# Side-chain substitutions in a minibinder against a peptidylprolyl isomerase

The target was a peptidylprolyl isomerase from Eubacteriales, or possibly one domain of it. Its binding site consisted mostly of loops, which presented aromatic and aliphatic side chains alongside several acidic ones.

Target sequence: MKQNPIATIIFSNGGKVQMELYPDIAPNAVTSFIYLAKQGVYDHYPIERIVPGWVLDMSYHAFHNPKACYFIPNDVKSGKYLEATPGTIGLGGYGAPEIAGGEFFFPLADCPSITGVYPIFGKITDGMEQIRWMEQLKTYPVPYPDAPDVKINTPVRPVFIEKVQIETFGKCYGEPTRLEGIEKPLFWPCIYP

Starting sequence of the 85-residue minibinder: ETDMERYKRLIAAMSPEYKAQLIKIVDETIADLEAADADDEKTLKRIYKRFQIRVQMSTGLIVAAPEGGRDAQIDQLRRLKAEAQ

A model of the two together, with the target as the first chain:
Amino acid sequence: MKQNPIATIIFSNGGKVQMELYPDIAPNAVTSFIYLAKQGVYDHYPIERIVPGWVLDMSYHAFHNPKACYFIPNDVKSGKYLEATPGTIGLGGYGAPEIAGGEFFFPLADCPSITGVYPIFGKITDGMEQIRWMEQLKTYPVPYPDAPDVKINTPVRPVFIEKVQIETFGKCYGEPTRLEGIEKPLFWPCIYP
Amino acid sequence: ETDMERYKRLIAAMSPEYKAQLIKIVDETIADLEAADADDEKTLKRIYKRFQIRVQMSTGLIVAAPEGGRDAQIDQLRRLKAEAQ
Repeated sequence: MKQNPIATIIFSNGGKVQMELYPDIAPNAVTSFIYLAKQGVYDHYPIERIVPGWVLDMSYHAFHNPKACYFIPNDVKSGKYLEATPGTIGLGGYGAPEIAGGEFFFPLADCPSITGVYPIFGKITDGMEQIRWMEQLKTYPVPYPDAPDVKINTPVRPVFIEKVQIETFGKCYGEPTRLEGIEKPLFWPCIYP
Repeated sequence: ETDMERYKRLIAAMSPEYKAQLIKIVDETIADLEAADADDEKTLKRIYKRFQIRVQMSTGLIVAAPEGGRDAQIDQLRRLKAEAQ
């Protein structure tokens, strides 16, 4: 039996999250995540949105990085998917249900509105306490530019991903399938300088 | 499964709090669309994009803009609201 990849996310506070990734369920998401991690896209990458009881979001800094400015097919279209529950990891949506991008998020509760909509591609095997610690960080509201009543709940003191380490047990995942012709959001903010 | 069938399934699974948020956003969006000139395509697109952002950020639901003009937009919104009630 081949072993699924293991990712270890190292945060700026010294915390770590270790995850098993599921390429048989979410092949496009796993391939893209591994590719971006190996390209250093997630190095020194800030956590810019924390909504307790809902989601912990990365940021759209990947969207501004030329190495990561692409979309992939959304694996949920296969009909095989994991439930969005605490201790899982998923890729964000960009206004079209058939695509995903390089930004990822952590459900903080059971999220039936996310299940089967966003590709859930991994499960935390160790370090869930780091996610729960970040859930409790103090945040301030940042208005979304085109919908200022929507608030991005941004940590007052930034926490970064310092590095994502990948173990594939010798399997090569290659480059992601990149989709073309998809309008990119122009106003998704990078909040921290 | 059609887009509307998917939306109905996902809305049915929402908590009462998220359903209430969806209803509020839908009501406000319909009011904005009704106040807009039906021939002002730029304004109609801006209103609907704002709706899409609000719903996605509040509930996770991704709603595609319908084909057609303001009447199609309002029809879709009313169907979403009906499922949340």

All structures and binding effects came from computation, not experiment. The starting design could not be placed reliably on the target. Each new design was made from, and compared with, the best design so far, and all mutations were in the binder.

## R6K and R54Q

The predicted effect of R6K in helix 1 and R54Q in helix 3 was negative. Neither this design nor its parent had a dependable binding mode, so no contact could explain the difference. The starting sequence was retained.

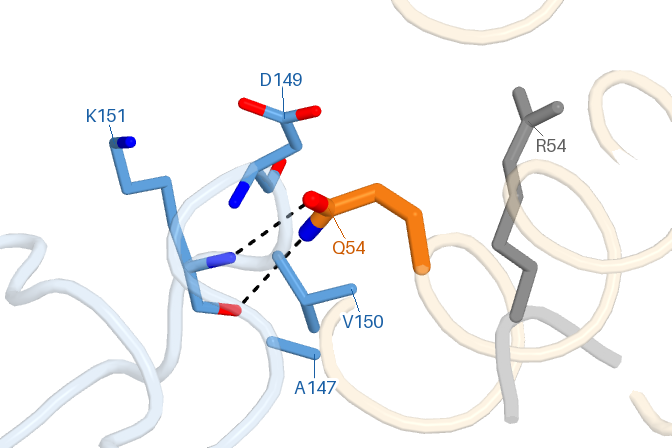
R54Q near target A147, D149 and V150, with the old side chain gray, the new one orange and target residues blue. Dashes in these pictures mark polar contacts in a single prediction; a bond that most other predictions lack is treated as absent in the text.

## M57F and G60E

M57F in helix 3 and G60E in the following loop were expected to enhance affinity greatly. A defined complex emerged, in which F57 lay against target R49, Y144 and V150, while E60 rested on target W54 and made a backbone hydrogen bond to target S113. The rigid phenyl ring may have anchored the helix, and replacing glycine may have steadied the loop, although their contributions were not separated. Both mutations were carried forward.

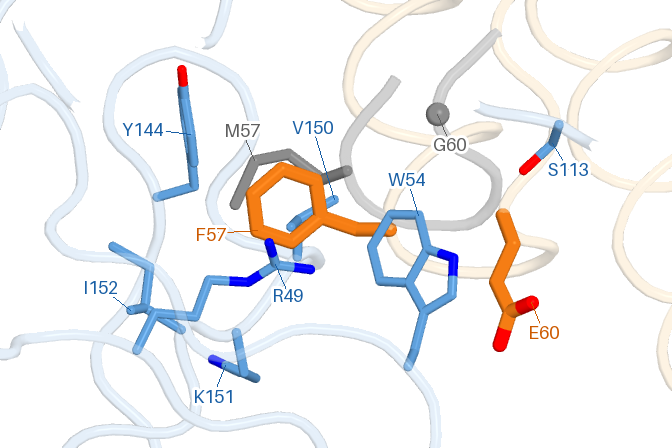
M57F and G60E with target R49, W54, S113, Y144 and V150.

## R50K and E60M

Together, R50K and E60M were predicted to destabilize the complex. In helix 3, K50 touched target D146 and A147 but lacked the arginine's hydrogen bond to the D146 backbone. M60 preserved the glutamate's contacts, yet the binder shifted and its Q56 left target W54. Either loss may have mattered, and the pair was discarded.

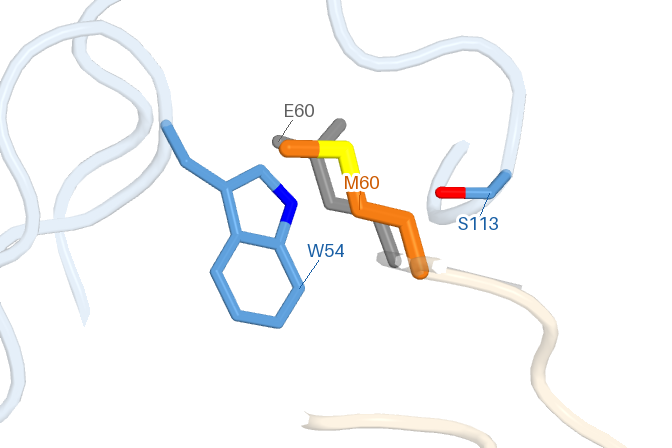
E60M beside target W54 and S113.

## E60L and I62F

The loop mutations E60L and I62F had a strongly negative predicted effect. I62 had nestled among target I114, V117 and Y118, but the new design had no reliable placement. A phenyl ring may have been too bulky there, or leucine a poor substitute for glutamate beside target W54.

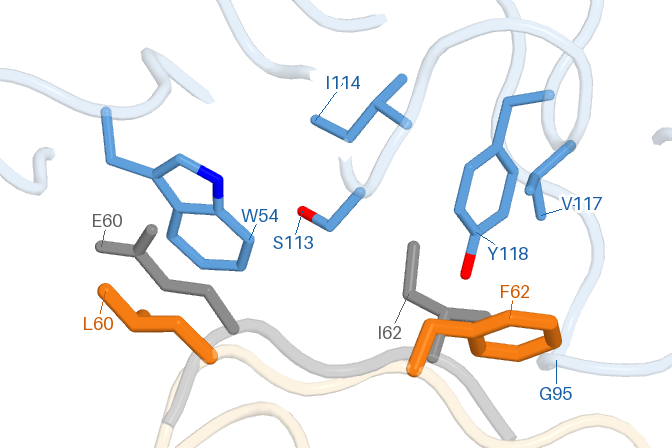
E60L and I62F with target W54, I114, V117 and Y118.

## R54Y and Q56R

A large reduction in affinity was expected from R54Y and Q56R, both in helix 3. R54 had formed a salt bridge with target D149 and leaned on V150, while Q56 had touched target W54. No defined complex remained, plausibly in part because tyrosine cannot supply the charge that paired with the aspartate.

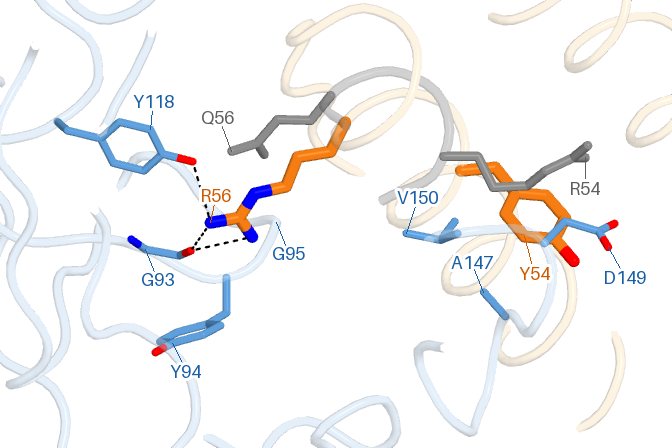
R54Y and Q56R with target Y94, Y118, D149 and V150.

## Q52T and R54H

Q52T and R54H were predicted to destabilize the complex severely. In helix 3, T52 gave up the glutamine's hydrogen bond to the backbone of target G95, and H54 kept target V150 but lost the D149 salt bridge. Binder R50 also lost its hydrogen bond to target D146, and binder I62 its contact with target V117. The shorter side chains probably lacked the necessary reach, and histidine is mostly uncharged.

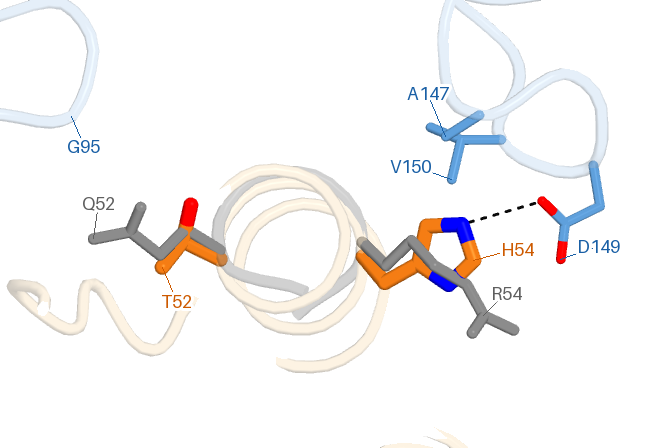
Q52T and R54H with target G95, D149 and V150.

## R6Y and R50E

For R6Y with R50E, the predicted effect was strongly negative. R6 had contacted target V117, and R50 had engaged target D146 and A147, but the variant could not be positioned with confidence. The charge reversal would have put a carboxylate near target D146, making repulsion a plausible contributor.

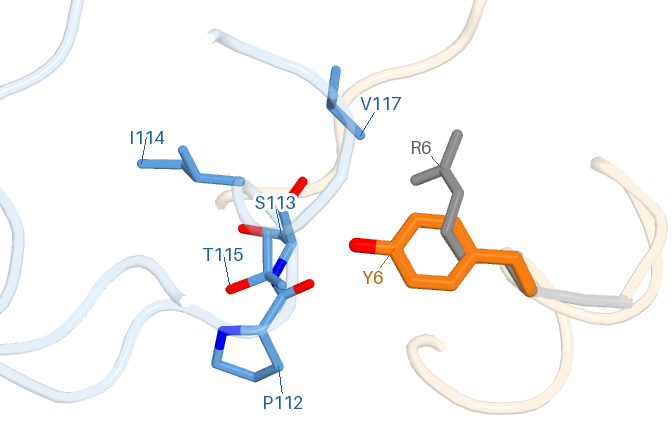
R6Y, overlaid on the earlier design's pose, near target P112, S113 and V117.

## Q21K and S58N

Q21K and S58N were predicted to stabilize the complex. Position 21, in helix 2, made no persistent target contact before or after, whereas N58, in helix 3, grazed target D149 and V150, which serine had not. The binder shifted, bringing R54 against target A147 and moving Q56 from target W54 onto Y118. Meanwhile, binder I53 parted from target V150, and binder F57 from target Y144. This exchange of contacts did not clearly explain the gain. The design became the best so far.

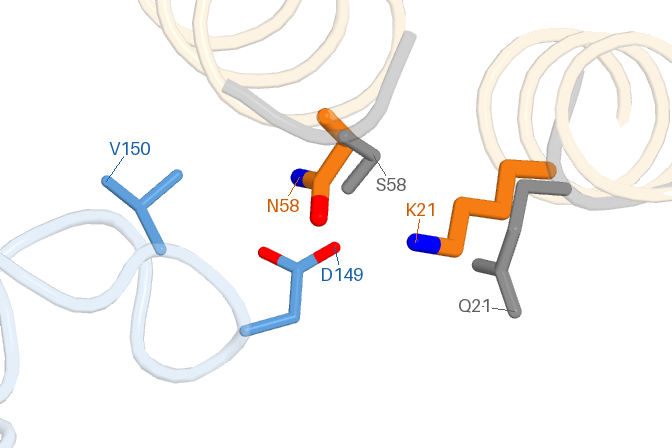
S58N and Q21K, shown with target D149 and V150.

## T43A and F57L

T43A with F57L was expected to reduce affinity sharply. Position 43, in helix 3, stayed out of steady contact. L57 retained target R49 and V150 and added Y144, but the binder moved. Its A65 gained a backbone hydrogen bond with target G95, while R54 and Q56 lost their packing against target D149 and Y118, respectively. Leucine may have seated the helix less well than a flat ring did.

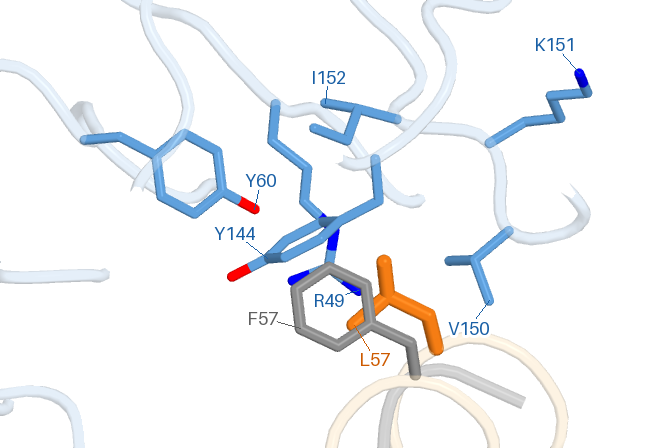
F57L among target R49, Y60, Y144 and V150.

## I53V and E60W

Marked destabilization was predicted for I53V and E60W. V53, in helix 3, kept target Y144 and added V150, and W60 retained the contacts with target W54 and S113. The losses lay elsewhere: as the binder shifted, its K49 lost a hydrogen bond to the backbone of target Y94, and Q56 lost both hydrogen bonding and packing with target Y118. Accommodating the altered side-chain sizes may have displaced the helix.

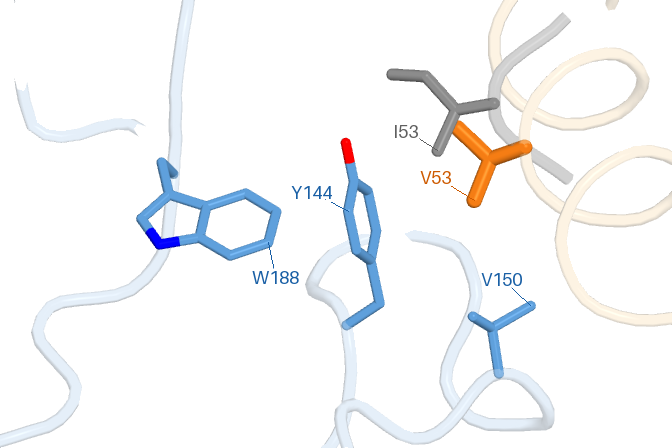
I53V with target Y144, V150 and W188.

## I53V and I62L

Pairing I53V with I62L gave a strongly negative predicted effect. V53 again touched target Y144 and V150, while L62 kept target V117 and Y118 but lost I114. Binder Q56 no longer lay against target Y118. Isoleucine's shape may have mattered at either position, but valine was never tested alone.

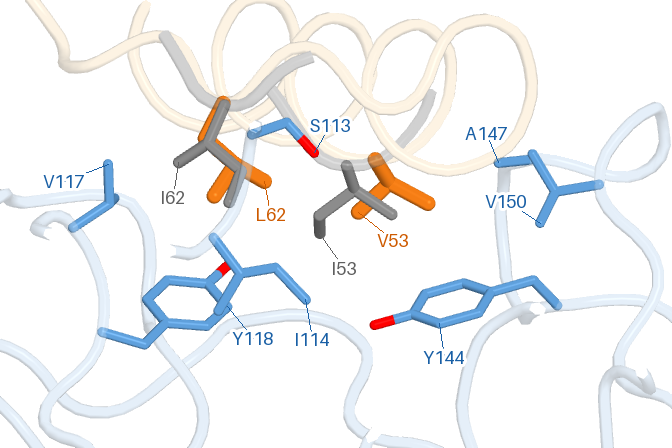
I53V and I62L with target I114, V117, Y118, Y144 and V150.

## R6E and V63F

R6E and V63F were expected to reduce affinity substantially. E6 lost the arginine's contact with target V117, while F63, in the loop, only brushed target G95, as valine had. The backbone hydrogen bond from E60 to target S113 disappeared, as did the packing of Q56 on target Y118. The long arginine may have helped to seat this edge of the interface.

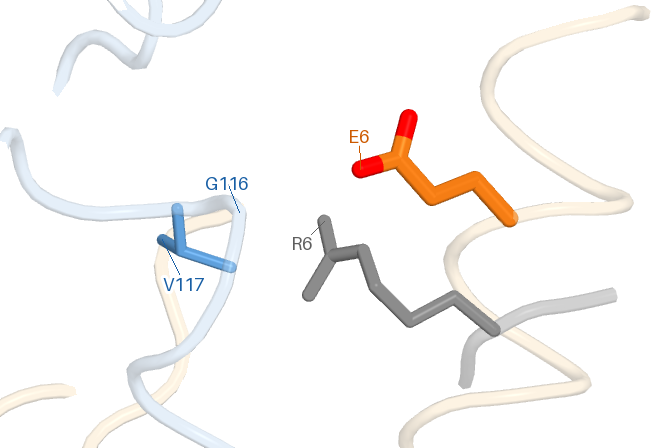
R6E near target G116 and V117.

## R6V and R54Y

The complex was predicted to be far less stable with R6V and R54Y. No credible binding mode was found once the arginines facing target V117 and D149 were replaced. The result again suggested a need for positive charge at binder position 54, although the shorter V6 could also have contributed.

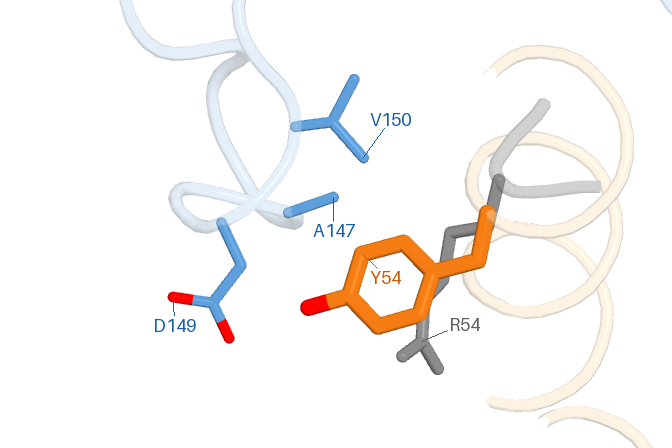
R54Y beside target A147, D149 and V150.

## F57M and E60D

The predicted effect of F57M with E60D was large and negative. M57 kept target R49 and V150 and reached W188, while D60 stayed on target W54 but lost the backbone hydrogen bond to S113. Binder R54 and Q56 also lost packing against target D149 and Y118, respectively. Preserving hydrophobicity and charge was apparently insufficient without the original shapes.

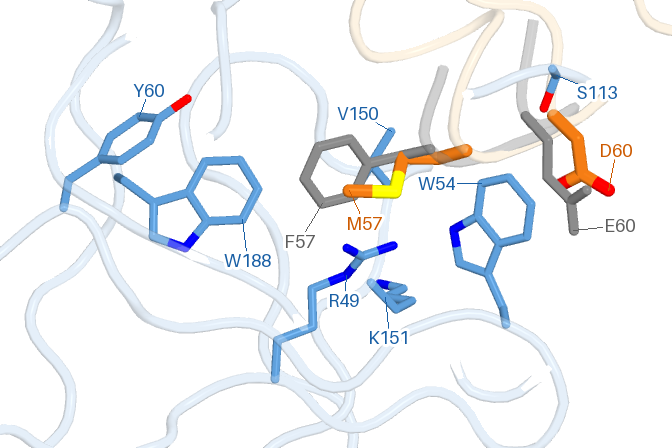
F57M and E60D with target R49, W54, S113, V150 and W188.

## F57M and E60G

Restoring the starting residues through F57M and E60G was expected to reduce affinity greatly. The binder settled differently, with backbone hydrogen bonds from M57 to target R49 and from G60 to target Y118. Binder L10 and Y18 took over target V117 and W54, but binder R46 lost its salt bridge with target D146, and K49 its hydrogen bond to target Y94. Binder E28 also approached the like-charged target D149. This rearrangement suggested that F57 and E60 together had set the binder's orientation, and both were kept.

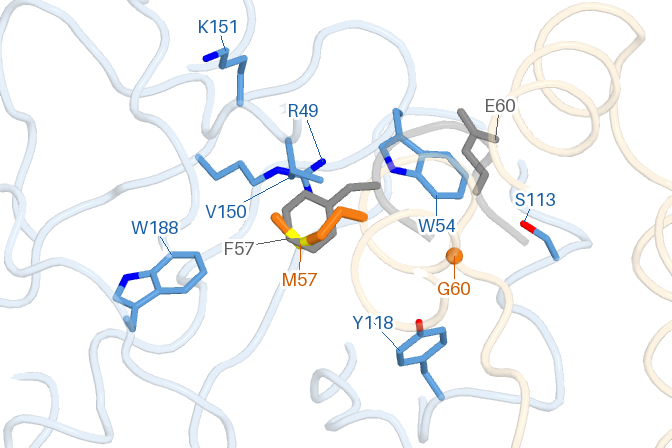
F57M and E60G with target R49, W54, S113 and Y118.

## R54E and F57S

R54E and F57S were predicted to destabilize the complex heavily, leaving no well-defined arrangement. Glutamate would have faced target D149 with a like charge, and the small, polar serine could hardly replace a ring lying against target R49 and V150.

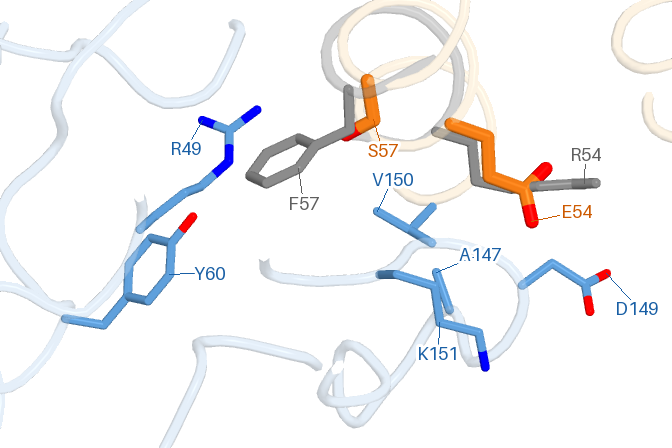
R54E and F57S with target R49, Y60, D149 and V150.

## E28D and K49R

The predicted effect of E28D and K49R was positive. Position 28, in helix 2, had no lasting target contact in either form. In helix 3, binder R49 kept the lysine's hydrogen bond to the backbone of target Y94. It also lay against that tyrosine, hydrogen-bonded to the backbone of target E183 and formed a salt bridge with target E98. The guanidinium group's ability to engage several partners probably outweighed the lost salt bridge between binder R46 and target D146, although a contribution from E28D could not be excluded. Both mutations were kept.

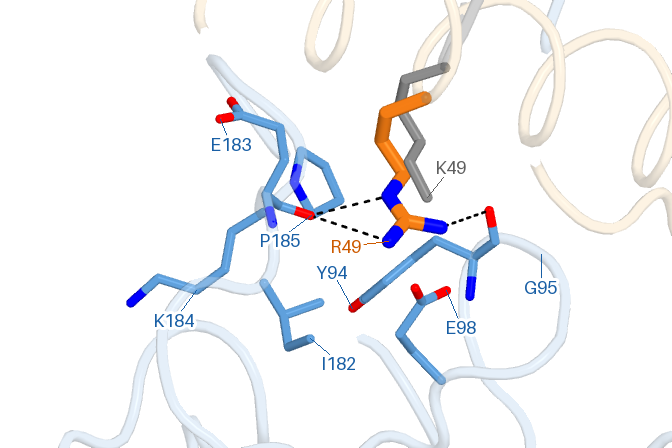
Binder K49R with target Y94, E98 and E183.

## The final design and the target's preferences

The best design overall carried Q21K, E28D, K49R, M57F, S58N and G60E, and its predicted complex was well defined and far more favorable than that of the starting design.

Final sequence: ETDMERYKRLIAAMSPEYKAKLIKIVDDTIADLEAADADDEKTLKRIYRRFQIRVQFNTELIVAAPEGGRDAQIDQLRRLKAEAQ

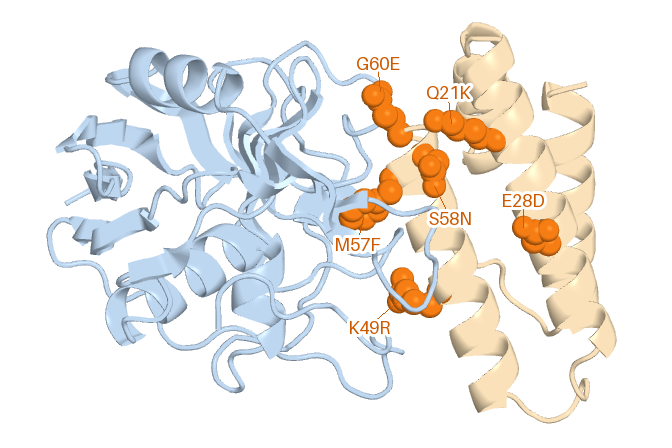
The final complex, with the target pale blue, the binder pale orange and side chains that differ from the start as orange spheres.

The predictions favored an interface carried by helix 3 and the following loop, with a closely fitted hydrophobic center. Phenylalanine at binder position 57 met target R49, Y60, V150 and W188. Isoleucine at 53 lay against target Y94, Y144, V150 and P185, and isoleucine at 62 against a patch including I114, V117 and Y118.

Around this center, the favored design offered long, positive side chains to the target's acidic loops, pairing binder R46, R49, R50 and R54 with target E183, E98, D146 and D149, respectively. Binder Q56 hydrogen-bonded to target Y118, N58 to the backbone of target D149, and Q52 rested on target G95. Glutamate was preferred at binder position 60, beside target W54 and S113, and arginine at position 6, against target V117.

The predictions disfavored designs that removed or reversed the charge of the interface arginines tested, replaced the ring at position 57, substituted E60 or reshaped the isoleucines, even conservatively. Because mutations were always made in pairs, these preferences at individual positions remained inferences.